Improving a minibinder against an EVE domain-containing protein

The target is an EVE domain-containing protein from the TACK group.

Target sequence: MPIWWIAAGPPENWKVAFESGRIWGVIDKKFTQWDKLSKGDYILFYVTKPVSGIVGYGVVRTKFKQDKPLWPMEVSEGKVIWPYRFEFDIEYCLPQDRWEIHKVSSNYMAAVARAGFQRVKEEEAQAIIRQLTSGMKS

Starting binder sequence: SLEYIRGLSEPEKRATLRRLVEEFMAENPGEGADAFDDMMEEQIPEEDADILYEVAAEYFSENP

Modelled complex:
Amino acid sequence: MPIWWIAAGPPENWKVAFESGRIWGVIDKKFTQWDKLSKGDYILFYVTKPVSGIVGYGVVRTKFKQDKPLWPMEVSEGKVIWPYRFEFDIEYCLPQDRWEIHKVSSNYMAAVARAGFQRVKEEEAQAIIRQLTSGMKS
Amino acid sequence: SLEYIRGLSEPEKRATLRRLVEEFMAENPGEGADAFDDMMEEQIPEEDADILYEVAAEYFSENP
Repeated sequence: MPIWWIAAGPPENWKVAFESGRIWGVIDKKFTQWDKLSKGDYILFYVTKPVSGIVGYGVVRTKFKQDKPLWPMEVSEGKVIWPYRFEFDIEYCLPQDRWEIHKVSSNYMAAVARAGFQRVKEEEAQAIIRQLTSGMKS
Repeated sequence: SLEYIRGLSEPEKRATLRRLVEEFMAENPGEGADAFDDMMEEQIPEEDADILYEVAAEYFSENP
């Protein structure tokens, strides 16, 4: 059965992730979580302040370690901060100009997002997805 | 200060942190996870922060 994950980061890091081929990176401290990540798992995109909520989700396609600066802090410092990486396909994502007004959160998701990268309960993730996609009809 | 948490066993850390979120929410019923985390941020030992986030997440799963 696929695992649901939350991946948390600031707006500028998510912008780079989406523009650079849909790649996310995990800090060395969270290696044991990344090690459990598998192709076909789900990722909730949690954007930190000022958004503070979930803006979309995707499906893990690949998993790899990379020694290449990609995110703004990595590029500016010339070093890799998030070496444990994965590529993902986007299942749904709000346009960036809608993040602050249409994000979805809960106390559970806000709490677990503090971990940066973490397994989440499937029921909680499904509730978020239902709320997030409820406005898709037109 | 919550430096004393550093010396507890893992079960004792979890029990203590669970009591802290329960007490915070009882005293601040209109608040949520962000207010609790902000209150704890400067007090929790860095090495124990992930245990805190897990305990808080379980609390808010049980008390939506």

All structures and binding changes here are computed predictions, not experimental observations.

For the binder mutant with A33→V and F60→K, predicted affinity declines sharply. In the starting design, A33 on helix 3 lies against target N107 and A111, with a backbone hydrogen bond to N107, while F60 on helix 4 rests on target N107 and Y108. The mutant cannot be placed reliably on the target. Valine may crowd a close fit, or lysine may be a poor substitute for an aromatic ring. The starting design remains the current lead.

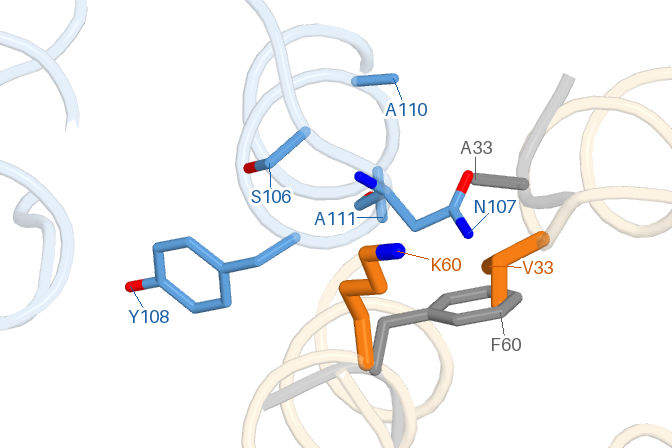
A33→V and F60→K are overlaid on the earlier pose near target N107, Y108 and A111, with old side chains gray, new ones orange and target residues blue. Only one of the repeated predictions is pictured each time, with dashes for its possible hydrogen bonds; a bond that most other predictions lack is treated as absent in the text.

With D50→E and S61→R in place, the binder is predicted to fall far short of the current lead. On helix 4, D50 forms a salt bridge with target K30, and S61 touches target Y108 and hydrogen-bonds to K121 and E124. The mutant's binding position is uncertain. A long, positive arginine may be unwelcome beside target K121, but the pair does not isolate that effect.

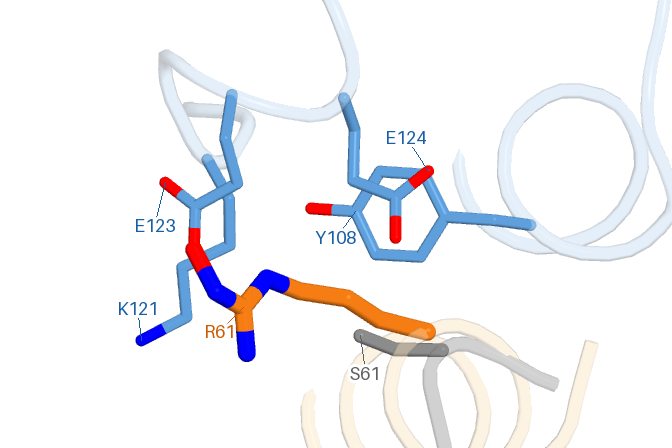
S61→R is shown with target Y108, K121 and E124.

Introducing A49→F into the binder greatly raises its predicted affinity. Neither side chain at this helix 4 position keeps a contact with the target. Elsewhere, binder D34 gains a backbone hydrogen bond to target R114 and binder E41 gains a salt bridge to it, while binder D37 loses its own. Phenylalanine may act indirectly, by adjusting how the binder's helices sit together. This mutant becomes the current lead.

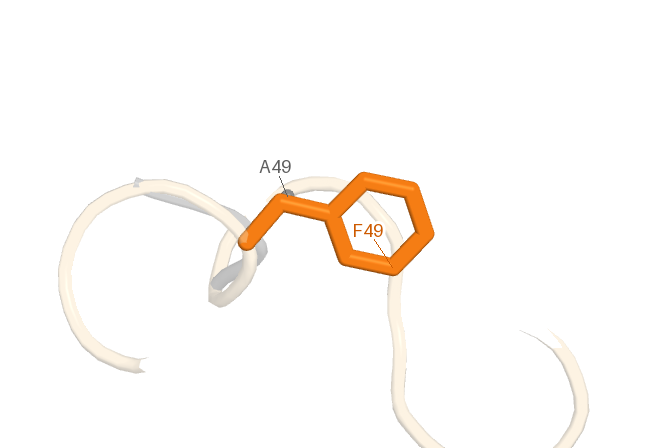
A49→F is shown, with no target residue near enough to draw.

Introduced into this binder, E41→Q is a large setback for predicted binding. E41 on helix 3 pairs with target R114, and the mutant has no dependable bound arrangement. Glutamine has nearly the shape of glutamate but is neutral, which suggests that the charge matters here.

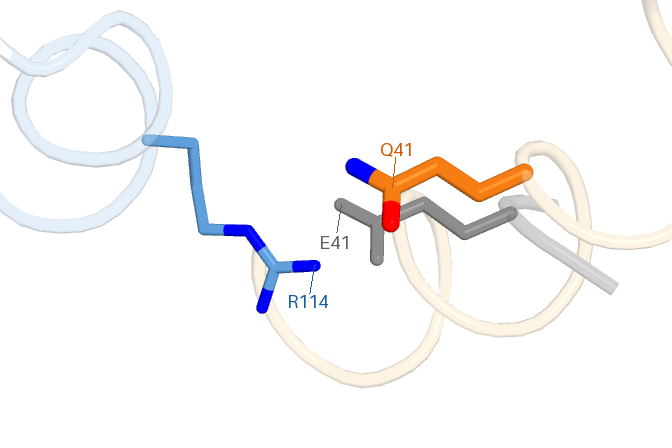
E41→Q is shown beside target R114.

As a mutant of the current lead, D50→Y is predicted to be a much weaker binder. Tyrosine removes the carboxylate that pairs with target K30 and adds a bulky ring. Either change could hurt, and the modelled complex is too uncertain to show new contacts.

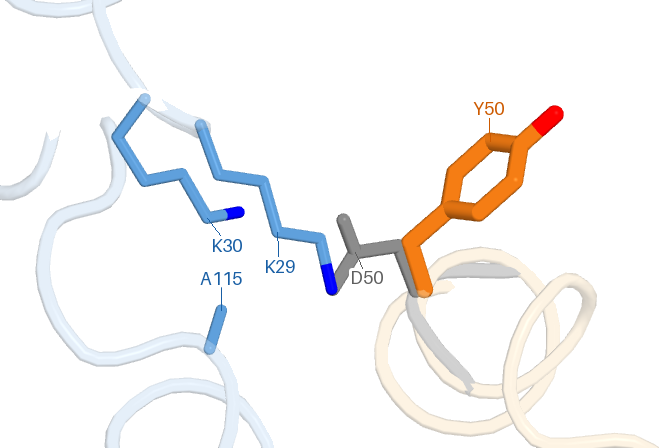
D50→Y is overlaid on the earlier pose near target K29, K30 and A115.

Predicted binding after A33→L is far worse than that of the current lead. Alanine fits against target N107, A110 and A111. Leucine still touches the target alanines but loses N107, including the backbone hydrogen bond. Target R114 also loses its backbone hydrogen bond with binder D34 and its salt bridges with binder D38 and E41. The larger side chain probably pushes helix 3 out of position, which would also fit the earlier valine mutant.

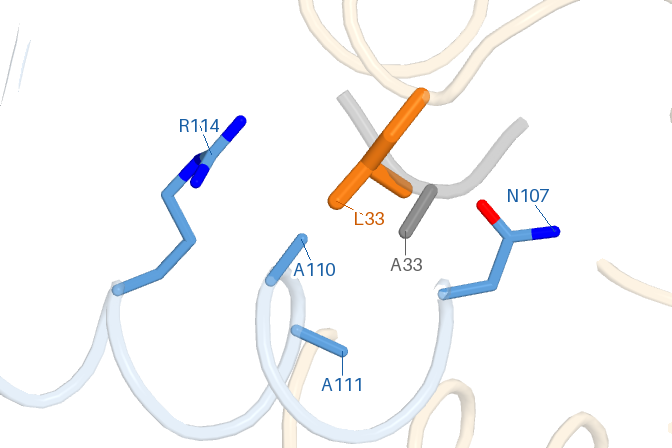
A33→L is shown with target N107, A110, A111 and R114.

For the mutant with D34→W and E58→F, computed affinity drops steeply. In the current lead, D34 holds target R114 through a salt bridge and a backbone hydrogen bond, and E58 on helix 4 pairs with target K121. No trustworthy placement emerges for the mutant. Losing acids opposite positive residues is a likely cause, though neither replacement can be singled out.

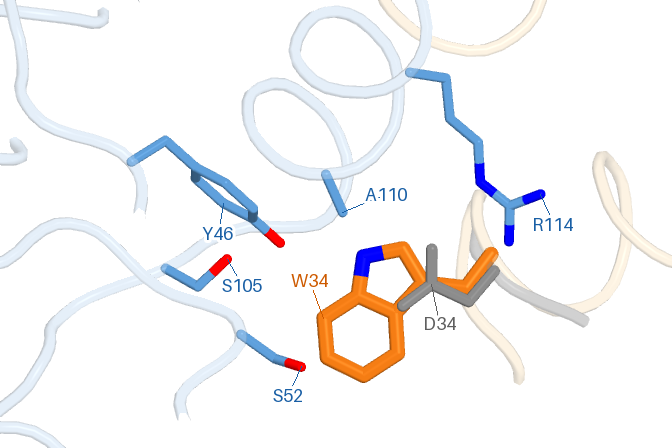
D34→W is overlaid on the earlier pose near target Y46, A110 and R114.

With E41→Y in place, the binder is expected to underperform the current lead by a wide margin. Tyrosine cannot reproduce the salt bridge to target R114, and where the mutant sits is unclear. An amide and an aromatic ring have now both done poorly here, strengthening the case for a negative charge.

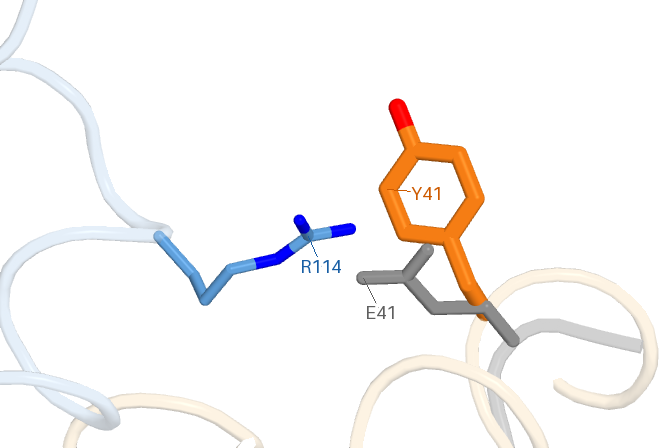
E41→Y is shown beside target R114.

Introducing D37→R and D38→N greatly lowers the binder's predicted affinity. On helix 3, D37 lies against target R114 and D38 forms a salt bridge with it. The mutant yields no reliable complex. Removing both acids and adding a positive charge plausibly turns attraction to that arginine into repulsion.

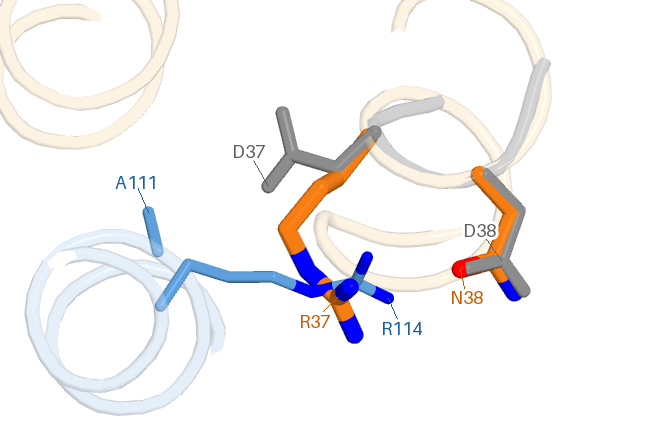
D37→R and D38→N are overlaid on the earlier pose near target A111 and R114.

Introduced together, D37→Y and E58→W are a major setback for modelled binding. Y37 keeps the contact with target R114 and also reaches A110 and A111, whereas W58 gives up the salt bridge to target K121 and finds no lasting partner. Binder A33 loses target A111, binder D34 loses its backbone hydrogen bond to target R114, and binder S61 loses its hydrogen bond to target E124. The added packing apparently cannot make up for these losses.

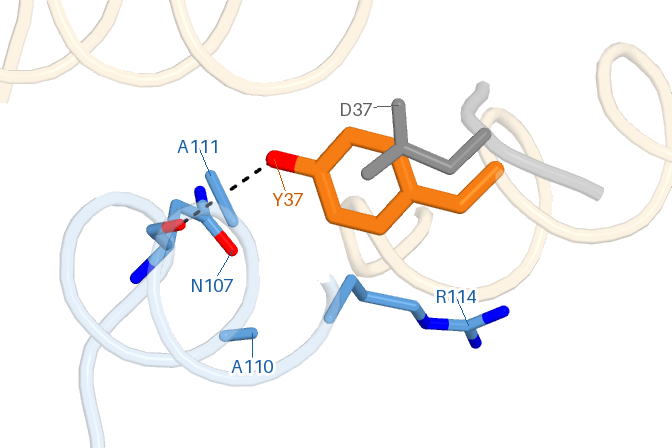
D37→Y is shown with target N107, A110, A111 and R114.

The mutant carrying D37→S and D50→E is predicted to be a much stronger binder than the current lead. S37 still lies against target R114 and E50 still pairs with target K30, so the contacts do not explain the gain. Serine might ease crowding among the acids of helix 3, or the longer glutamate might reach the lysine more comfortably. The result also casts suspicion on S61→R in the earlier pair containing D50→E, although the surrounding sequence differs. Both replacements join F49 in the current lead.

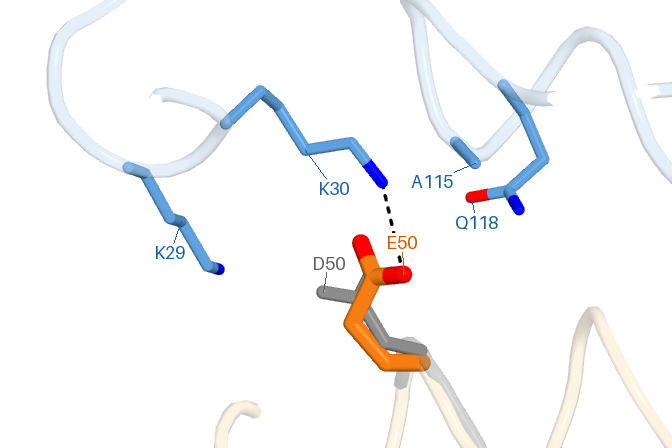
D50→E is shown with target K29, K30, A115 and Q118.

Computed binding after S37→Q and F60→Y is worse than that of the current lead. Q37 stays against target R114, and Y60 adds target A111 to the ring's contacts with N107 and Y108. Meanwhile, binder A33 loses target A111, and binder D34 loses its backbone hydrogen bond to target R114, suggesting a shift in helix 3.

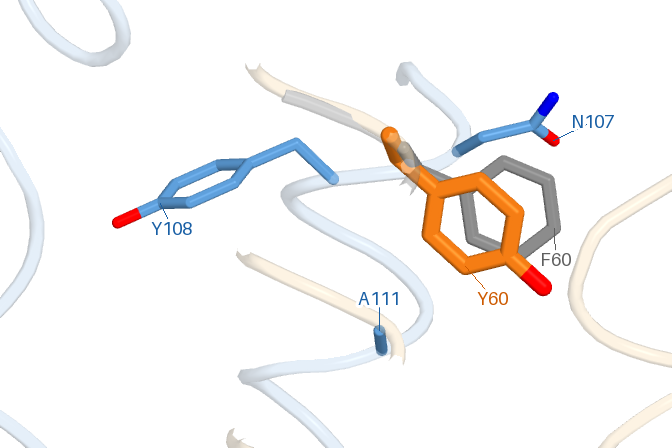
F60→Y from the paired replacement is shown with target N107, Y108 and A111.

For the mutant with F60→Y alone, predicted affinity holds about steady. Tyrosine again gains target A111 as binder A33 loses it, but the hydrogen bond from binder D34 survives. This points to S37→Q as the source of the previous decline, and to a preference for a small residue there. The current lead keeps F60.

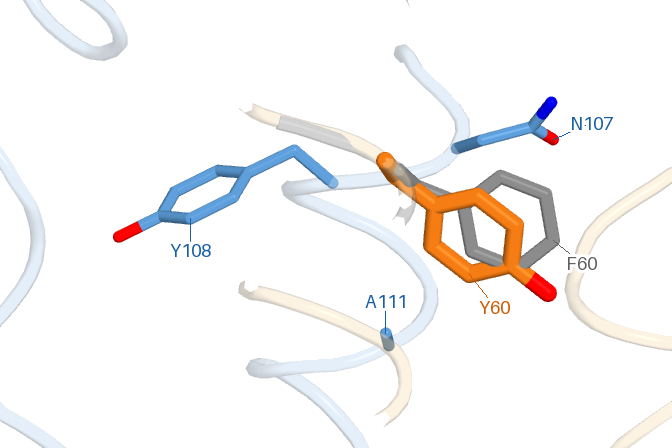
F60→Y is shown with target N107, Y108 and A111.

With E50→V and E58→S in place, the binder is predicted to underperform the current lead. The salt bridges to target K30 and K121 disappear, and neither new side chain maintains a target contact. Helix 4 seems to benefit from these charge pairs, though their separate shares are unknown.

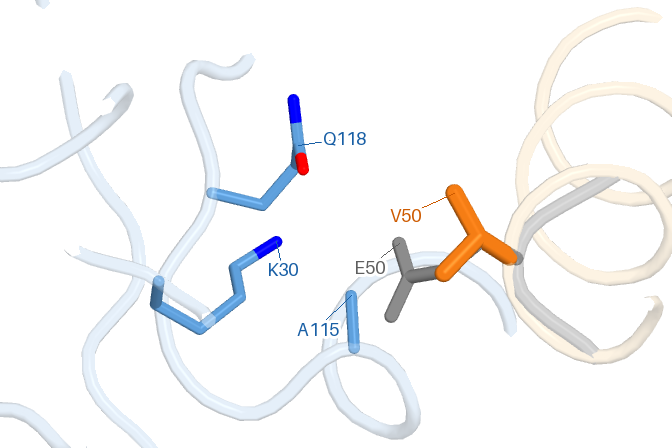
E50→V is shown with target K30, A115 and Q118.

Introducing A57→V lowers the binder's modelled affinity. On helix 4, alanine rests on target Y108, whereas valine meets target A111 and V112 instead. Binder E50 and E58 lose their salt bridges, and binder F60 comes away from target Y108. The branched side chain probably displaces the helix, at a cost that a new salt bridge from binder D38 to target K49 does not repay.

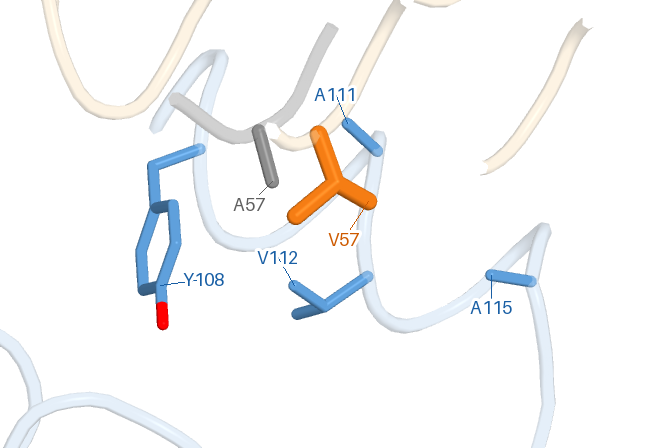
A57→V is shown with target Y108, A111, V112 and A115.

Introduced into this binder, L17→I is roughly neutral for predicted binding. This helix 2 position has no persistent target contact before or after, and exchanging similar hydrophobic residues probably disturbs little. The replacement is not kept.

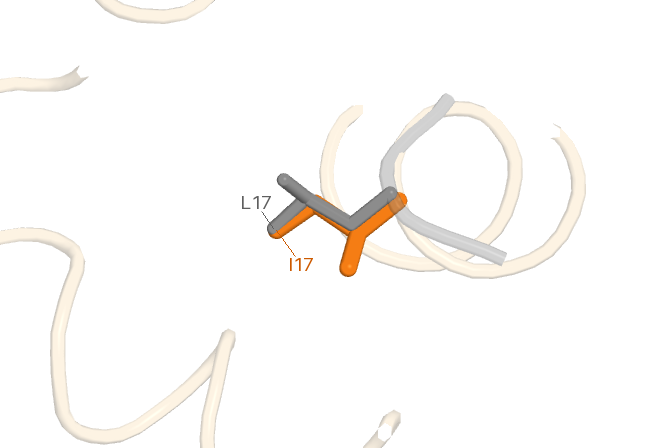
L17→I is shown, with no target residue near enough to draw.

As a mutant of the current lead, D38→E with E50→W is expected to bind much more weakly. E38 keeps the salt bridge to target R114 and adds another to target K49. W50 loses the pairing with target K30 and has no stable contact in its place, and binder D34 loses its backbone hydrogen bond to target R114. Every mutant lacking an acid at position 50 has done worse, although the longer side chain at 38 may also contribute here.

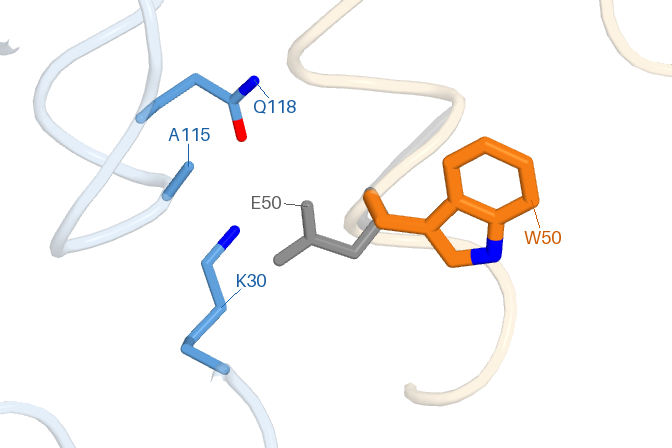
E50→W is shown with target K30, A115 and Q118.

Predicted binding after P64→R is on par with that of the current lead. Proline at the binder's C-terminus has no regular partner on the target. Arginine forms a salt bridge with target E124, but binder S61 loses its hydrogen bond to that same residue. The effects may cancel, and P64 stays.

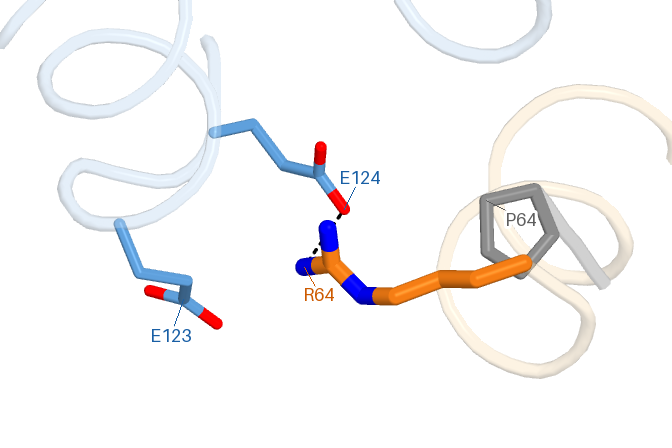
P64→R is shown with target E123 and E124.

For the G32→H mutant, computed affinity is essentially unchanged. In this binder loop, glycine only grazes target N107, and histidine brushes both N107 and A110. Binder A57 gains contact with target V112 while binder A33 loses target A111. Such light contacts seem to add little, and the replacement is not adopted.

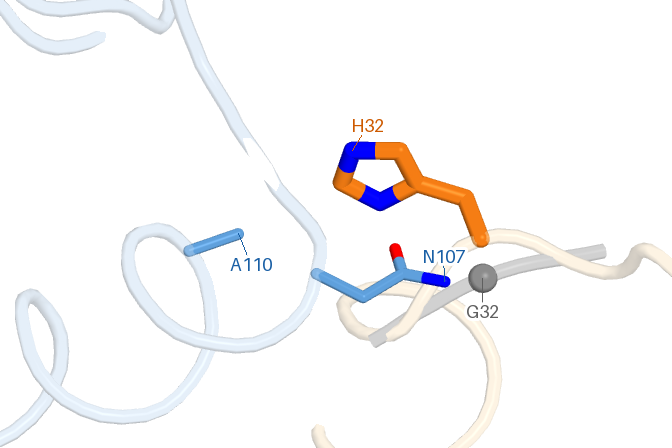
G32→H is shown with target N107 and A110.

The best design overall carries D37→S, A49→F and D50→E. It is predicted to bind far better than the starting design, and its interface is modelled with confidence.

Final binder sequence: SLEYIRGLSEPEKRATLRRLVEEFMAENPGEGADAFSDMMEEQIPEEDFEILYEVAAEYFSENP

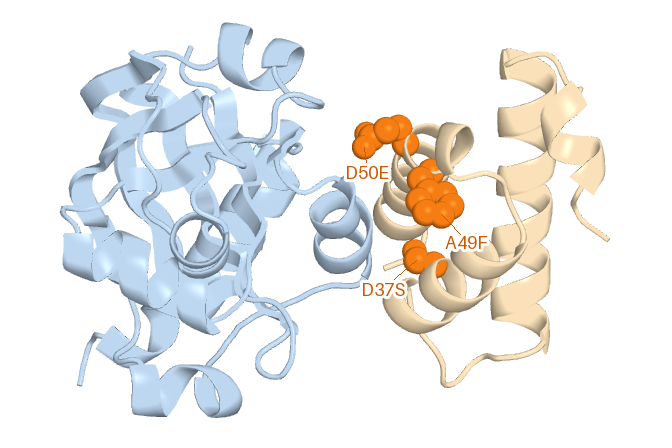
The final complex is shown with the target pale blue, the binder pale orange and the side chains that differ from the start as orange spheres.

The predictions favor a binder that fits closely against the target helix spanning N107 to A115 and offers acids to the nearby positive residues. Binder D34, D38 and E41 gather around target R114, while binder E50 and E58 pair with target K30 and K121, respectively. Small side chains suit the close approaches, with alanine at binder positions 33 and 57 and serine at 37 and 61, the last hydrogen-bonding to target K121 and E124. Aromatic rings supply packing: binder Y53, which is never varied, lies on target R114 and A115, and either phenylalanine or tyrosine at binder position 60 covers target N107 and Y108. Phenylalanine is also favored at binder position 49, apparently through an indirect effect.

The predictions argue against removing the salt-bridging acids, placing positive charge opposite target R114 or K121, and enlarging the small interface residues. An added contact tends to bring no predicted gain when it displaces an existing one.